Scientist: The target is a carboxypeptidase regulatory-like domain-containing protein from Flavobacterium.

Target sequence: MLSLSVACSGDDDNNDVVCTEEARAGLNVTVKDAETAQVLGEGVTVVAADGAYTETLQYLDAPAQFVGAWERAGTYTLTVTAEGYETFTSQPIAVGEDECHVISEIITVQLQPAD

Starting minibinder: SSEEERRIRRMIRIIFKMLKYLNREMRELERELKSIKDKNSPEAKAIRRELKEISAFIQMLQKMLMQLNQMLQQLQ

Structure prediction before any mutation:
């Protein structure tokens, strides 16, 4: 019953559409040290921007990742910072949606230690 | 617990609708701003201020949605 391709058009009055009743993160970002492959969490900040909209992704610890864009489609640019690392800026990441939910994007970011 | 689950699902649905509406409004304002020739006009400045307010509200809703989704997963 999950991942149904049911029309969600007409969000204001959506009684005829059957969608799963969970929220999905549009952006799911794992951040790693580019040299050691160690997954990073503490001290890392991940900012996602889509035009005038920005948010700081929230850290989860199981699995260790940064999540956001909950049910918000858009075209996001990520900026990832951490002390001791060069700032990472992504190319645009399209977060799409079907008629019920965003289509989750799974992203791994490699941070380069600063010289 | 079943009643708690239904309440959480209802809140998620409400927030989802709010996010859809706010994102639509933001897109419309962004288009309006793009069409304004004088980027320093009072009109353009007012639109940018409104976009900031909507963005802040969306961020708050995003955090609530994440928390509700985690609560729901714990109940299942």
């Amino acid at each position: 019953m999950l991942s149904l391709s049911v029309a969600c058009s007409g969000d204001d009055d959506n009684n005829d559409v059957v969608c799963t009743e969970e929220a999905r993160a549009g952006l799911n970002v794992t951040v790693k040290d580019a040299e050691t492959a160690q997954v990073l969490g503490e001290g890392v900040t991940v900012v996602a921007a889509d035009g005038a909209y920005t948010e700081t992704l929230q850290y989860l610890d199981a699995p260790a990742q940064f999540v956001g864009a909950w049910e918000r489609a858009g075209t996001y640019t990520l900026t990832v910072t951490a002390e001791g690392y060069e700032t990472f800026t992504s190319q645009p990441i399209a977060v799409g949606e079907d008629e019920c939910h965003v289509i989750s994007e799974i992203i791994t970011v490699q941070l380069q230690p600063a010289d | 617990s079943s009643e708690e689950e239904r309440r959480i699902r209802r809140m998620i649905r409400i927030i989802f609708k709010m996010l859809k509406y706010l994102n639509r409004e933001m897109r419309e304002l962004e288009r309006e701003l793009k069409s304004i020739k004088d980027k320093n006009s009072p009109e353009a400045k007012a639109i940018r201020r409104e976009l900031k307010e909507i963005s802040a509200f969306i961020q708050m809703l995003q955090k609530m949605l994440m928390q509700l989704n985690q609560m729901l997963q714990q109940l299942q």

All structures and outcomes here are computed predictions, untested by experiment.

Binder Lys63, on helix 2, grazes target Gln58. Would K63R make the binder better?

Colleague: Probably not; it looks unchanged. Arginine rests against Gln58, and binder Met26 reaches target Ala52, without evident benefit. The starting design remains the template, our best so far.

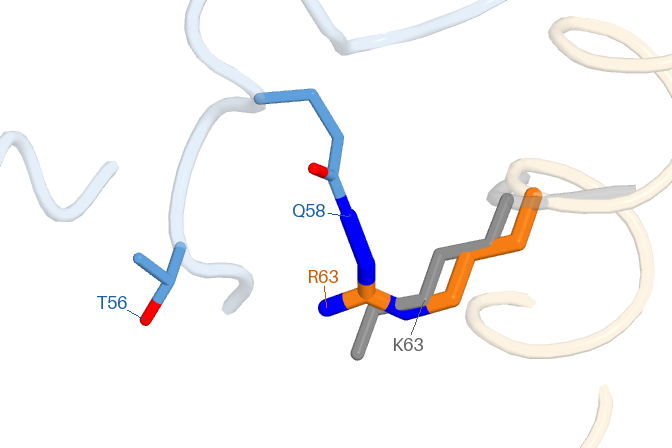
K63R near target Thr56 and Gln58, with the old side chain gray, the new one orange and target residues blue. Only one of the repeated predictions is pictured each time, with dashes for its possible hydrogen bonds; the text goes by what most predictions agree on, which may be fewer bonds.

Scientist: Binder Ser55, on helix 2, skims target Ala52, Tyr53 and Thr54. Would S55F likely compromise the binder's hold?

Colleague: Yes, it likely would. The variant has no reliable predicted placement, so the cause is unclear.

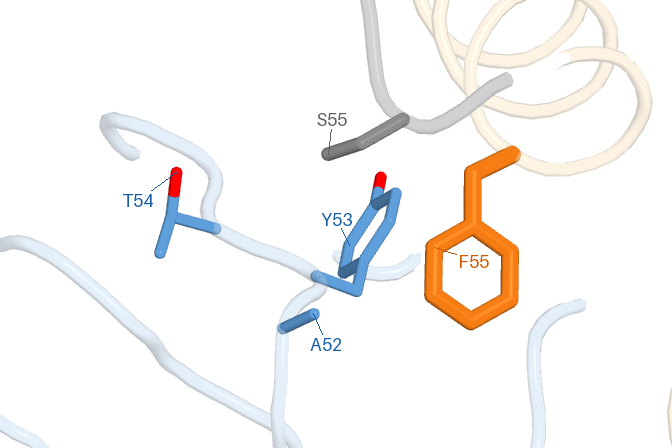
S55F beside target Ala52, Tyr53 and Thr54.

Scientist: Returning to binder Lys63, at the edge of target Gln58, how would you classify K63Y?

Colleague: Neutral for predicted affinity. Tyrosine leans on Gln58 as arginine does, suggesting that closer contact there adds little.

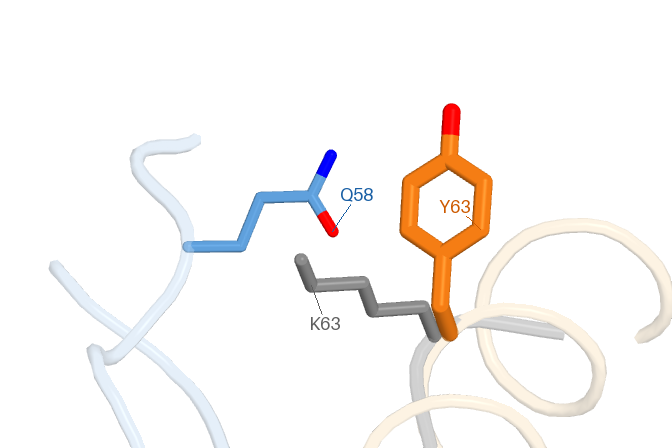
K63Y beside target Gln58.

Scientist: Would S55Y, where the binder's serine brushes target Ala52, Tyr53 and Thr54, improve the design?

Colleague: Probably not; it looks unchanged. The ring lies against Ala52 and Tyr53, while binder Ile12 and Met26 pick up target Ala23 and Arg72, respectively. Since tyrosine fits, bulk alone seems not to explain phenylalanine's setback.

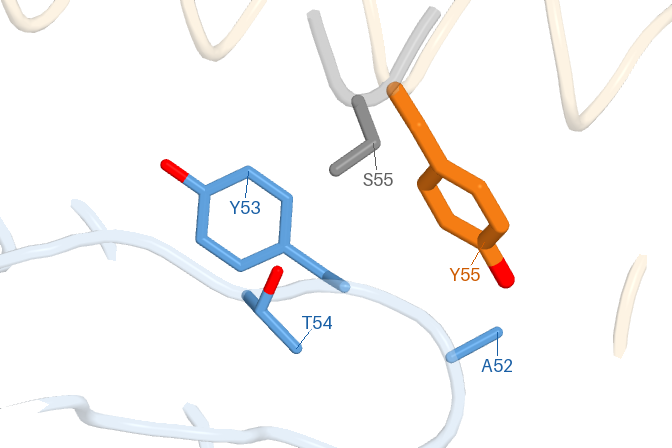
S55Y with target Ala52, Tyr53 and Thr54.

Scientist: Binder Arg9, on helix 1, rests against target Glu21. Would R9N loosen the hold?

Colleague: Unlikely; it is predicted to tighten. Asparagine keeps the contact and adds a hydrogen bond to Glu21, perhaps because its shorter side chain suits that distance. Binder Gln62 also gains a hydrogen bond to the backbone of target Ala69. R9N enters the template.

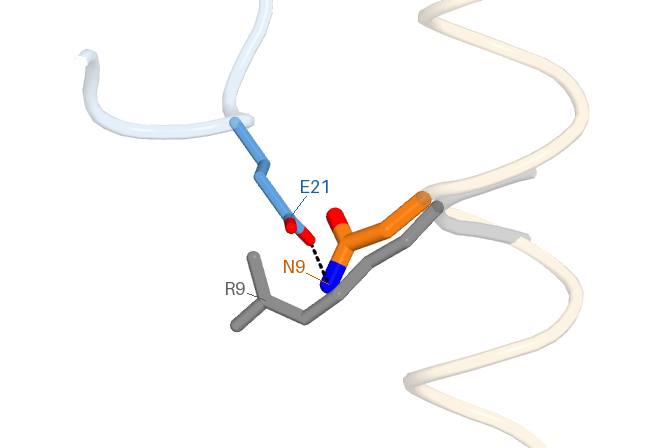
R9N beside target Glu21.

Scientist: Binder Gln62, on helix 2, now touches target Ala69 and Trp70 and hydrogen-bonds to both backbones. How would you classify Q62S?

Colleague: Affinity-reducing, by prediction. Serine still touches Trp70 but loses both bonds, probably for lack of reach in this arrangement.

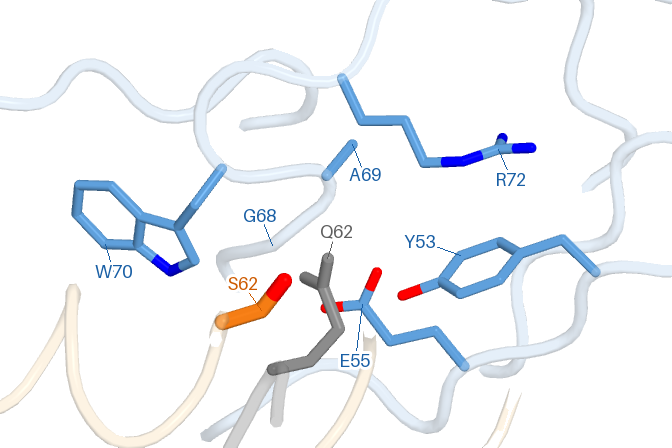
Q62S near target Ala69 and Trp70.

Scientist: On helix 1, binder Arg13 forms a salt bridge with target Glu21, and binder Asn23 touches and hydrogen-bonds to target Arg72. Would R13A with N23I make the binder better?

Colleague: Probably not; it looks far worse. Alanine makes no lasting contact, and isoleucine meets Arg72 without the hydrogen bond. Either lost polar interaction could be responsible.

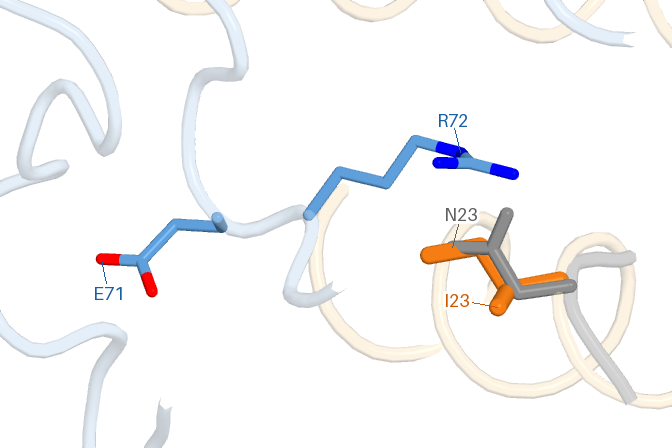
N23I beside target Glu71 and Arg72.

Scientist: Binder Leu51, on helix 2, sits against target Ala52. Would L51E compromise the hold?

Colleague: Yes, the prediction is a severe loss, with no dependable bound arrangement. Putting a charge against alanine's methyl group may be costly.

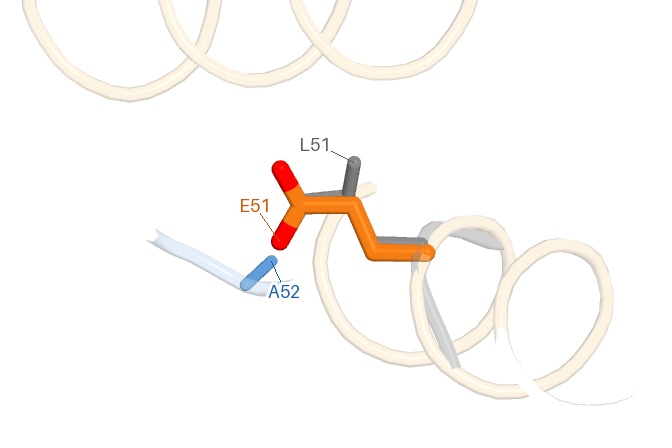
L51E overlaid on the template's pose, near target Ala52.

Scientist: How would you classify Q62V, replacing the binder glutamine bonded to target Ala69 and Trp70?

Colleague: Strongly affinity-reducing, as modelled. Its placement is uncertain, but valine's side chain cannot form hydrogen bonds and suits helices poorly, and either could matter.

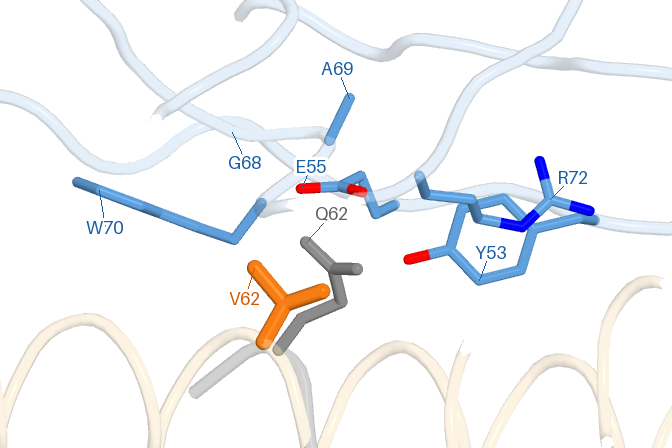
Q62V overlaid on the template's pose, near target Ala69 and Trp70.

Scientist: Would Q62M, replacing that same backbone-bonding glutamine, make the binder better?

Colleague: Probably not; it looks far worse. Methionine touches target Ala69 and Trp70 but bonds to neither, suggesting that filling the space is insufficient. Binder Glu30 and Leu72 also lose their packing against target Ala52 and Glu22, respectively.

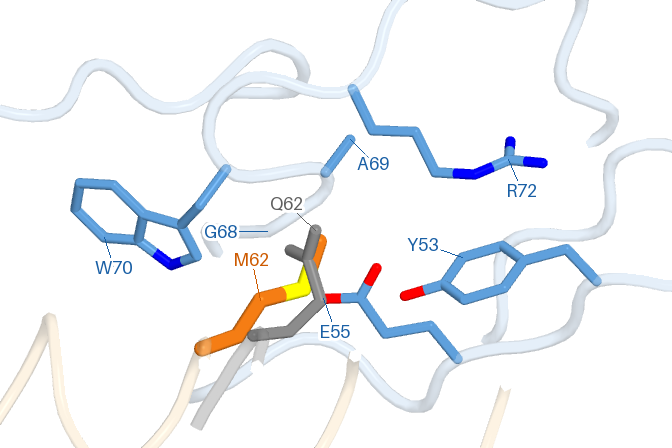
Q62M beside target Ala69 and Trp70.

Scientist: Binder Met66, on helix 2, lies against target Gln58 and Trp70. Would M66V weaken the hold?

Colleague: Yes, it is expected to weaken greatly. Valine keeps both neighbors, but binder Lys20 loses its salt bridge to target Glu97, and binder Gln62 its bond to target Ala69. A short, branched side chain may shift how the helices sit.

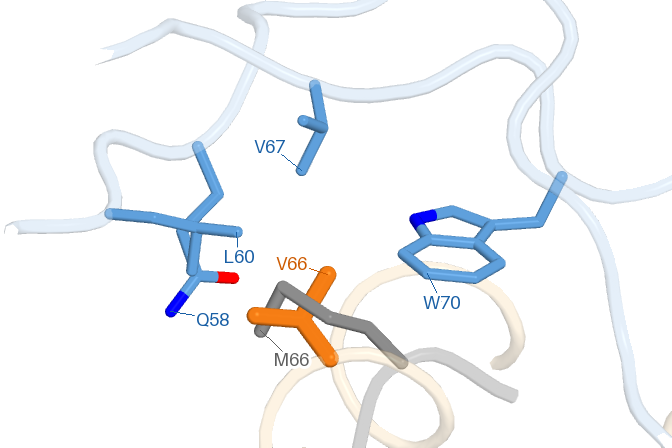
M66V among target Gln58, Leu60, Val67 and Trp70.

Scientist: On helix 1, binder Lys20 pairs with target Glu97, and binder Asn23 bonds to target Arg72. How would you classify K20T with N23Q?

Colleague: Predicted to be strongly affinity-reducing, with no trustworthy pose. Threonine removes the charge and glutamine moves the amide outward, but this trial cannot separate their effects.

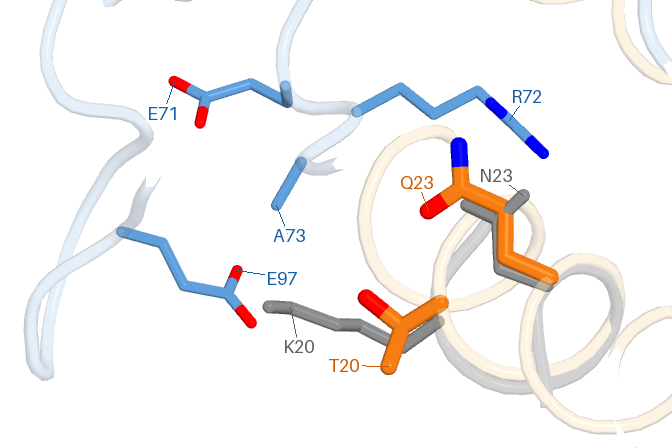
K20T and N23Q overlaid on the template's pose, near target Arg72 and Glu97.

Scientist: Binder Arg27, on helix 1, forms a salt bridge with target Asp50 and bonds to the backbone of target Ala73, close to the target's positive Arg72. Would R27N help?

Colleague: Probably not; it looks far worse. Asparagine finds no stable partner. Arginine's long reach and two interactions apparently outweigh any repulsion.

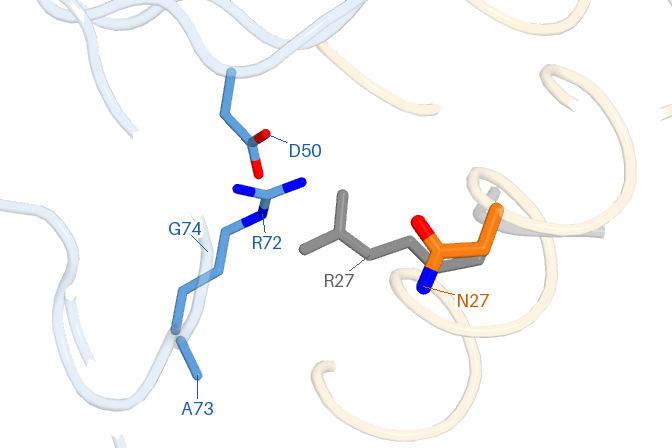
R27N near target Asp50, Arg72 and Ala73.

Scientist: Binder Ile12, on helix 1, lightly contacts target Glu21 and Ala23. Would I12L compromise the hold?

Colleague: Unlikely; the predicted hold stays about the same. Leucine only grazes Glu21, so little seems to be at stake in this replacement.

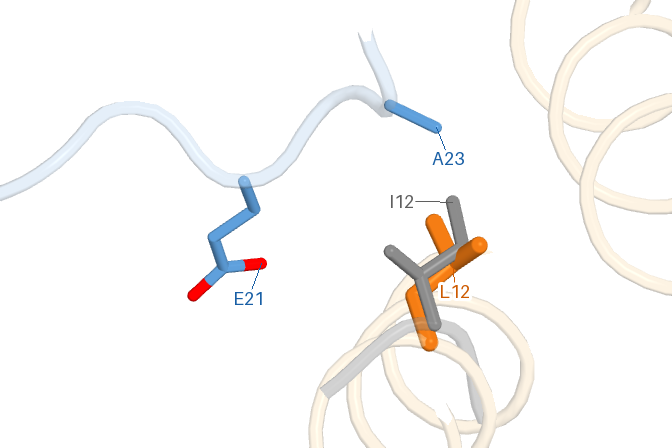
I12L near target Glu21 and Ala23.

Scientist: How would you classify Q62E, changing the binder amide that bonds to target Ala69 and Trp70?

Colleague: Sharply affinity-reducing, in the prediction. Glutamate keeps the Trp70 bond and adds one to target Tyr53, but loses the Ala69 bond and sits near the target's negative Glu55. Repulsion and the missing hydrogen-bond donor are plausible causes.

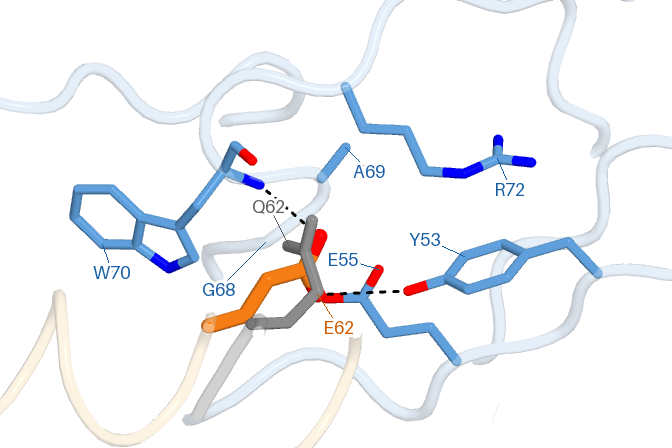
Q62E among target Tyr53, Glu55, Ala69 and Trp70.

Scientist: Would M66F, where the binder's methionine meets target Gln58 and Trp70, make the binder better?

Colleague: Probably, yes, by a large margin. Phenylalanine keeps both contacts and reaches target Val67, while the backbone of binder Gln62 gains a hydrogen bond to target Gln58. The broad ring likely covers this largely hydrophobic patch better than methionine or valine. M66F joins R9N in the template.

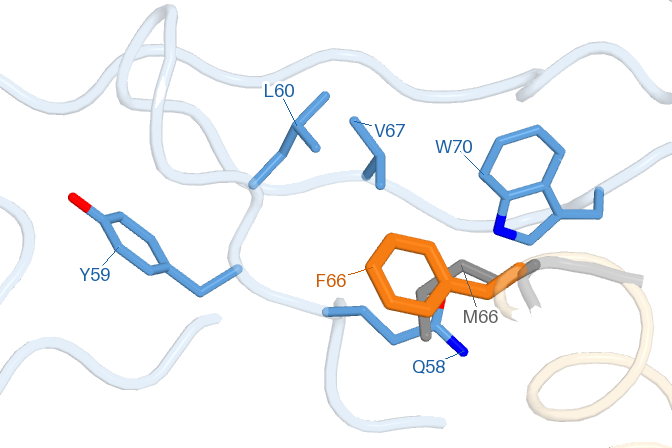
M66F among target Gln58, Leu60, Val67 and Trp70.

Scientist: On helix 1, binder Phe16 leans on target Glu71, and binder Leu19 just reaches target Trp70. Would F16I with L19V loosen the hold?

Colleague: Unlikely; the modelled hold tightens. Isoleucine contacts target Ala23 as well as Glu71, and valine meets target Arg72. The smaller side chains may fit more snugly, though neither can be credited alone. Both enter the template.

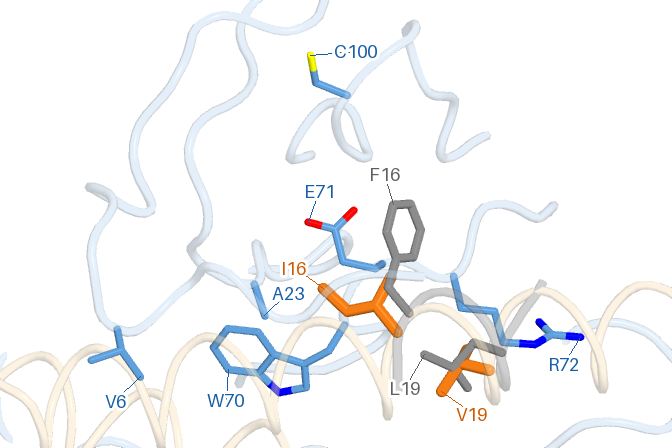
F16I and L19V near target Ala23, Trp70, Glu71 and Arg72.

Scientist: Binder Gln62 still bonds to target Ala69 and Trp70. How would you classify Q62S on this template?

Colleague: Neutral for predicted affinity. Serine now hydrogen-bonds to target Glu55 and the Trp70 backbone, and binder Gln59 shifts its bond from the backbone of target Thr54 to that of Thr56. These bonds may compensate, so a replacement's cost can depend on its surroundings. The template keeps glutamine.

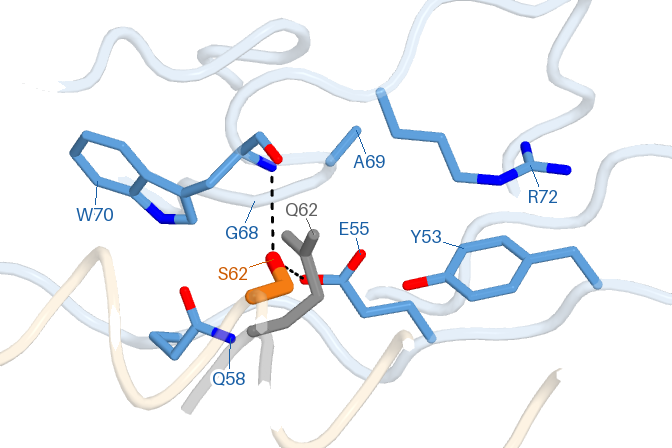
Q62S near target Glu55, Ala69 and Trp70.

Scientist: Binder Ser55 now touches target Tyr53 and bonds to the backbone of target Thr54. Would S55V make the binder better?

Colleague: Probably not; it looks unchanged. Valine keeps the Tyr53 contact without the hydrogen bond, which therefore seems dispensable. Serine stays.

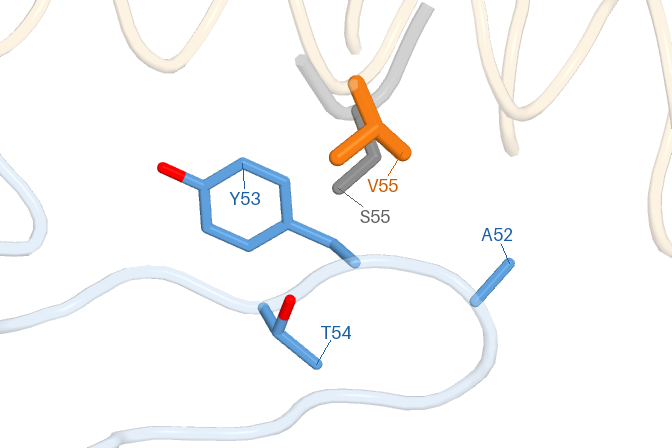
S55V beside target Ala52, Tyr53 and Thr54.

Scientist: Which design is best overall?

Colleague: The one carrying R9N, F16I, L19V and M66F. It is predicted to be far better than the start, with a confidently modelled interface.

Its sequence: SSEEERRINRMIRIIIKMVKYLNREMRELERELKSIKDKNSPEAKAIRRELKEISAFIQMLQKMLFQLNQMLQQLQ

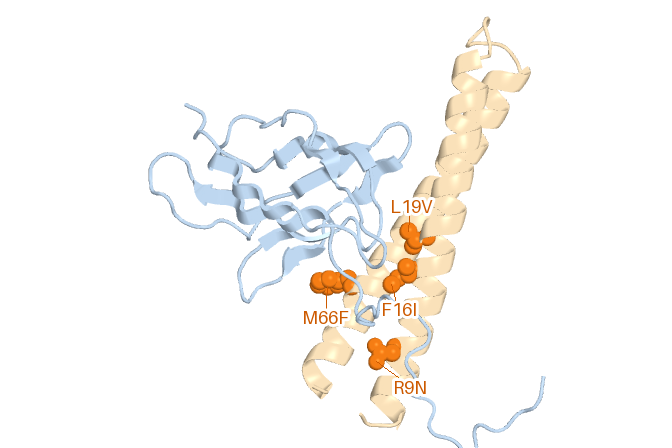
The final complex, with the target pale blue, the binder pale orange and the changed side chains as orange spheres.

Scientist: What does this target want from a binder?

Colleague: On binder helix 2, the predictions favor phenylalanine at 66, covering target Gln58, Leu60, Val67 and Trp70. They also favor glutamine at 62, bonding to the backbone of target Ala69 and Trp70, and nonpolar leucine at 51, against target Ala52.

On helix 1, they favor asparagine at 9 for target Glu21 and a long, positive arginine at 27 for target Asp50. Paired replacements suggest keeping binder Arg13, Lys20 and Asn23 for target Glu21, Glu97 and Arg72, respectively, and using compact hydrophobic side chains at 16 and 19.

Binder positions 12 and 63 tolerate the replacements tried, as does 55, except for phenylalanine. The predictions argue against glutamate at 51, valine at 66, asparagine at 27, and valine, methionine or glutamate at 62, where serine is tolerated only in the later template.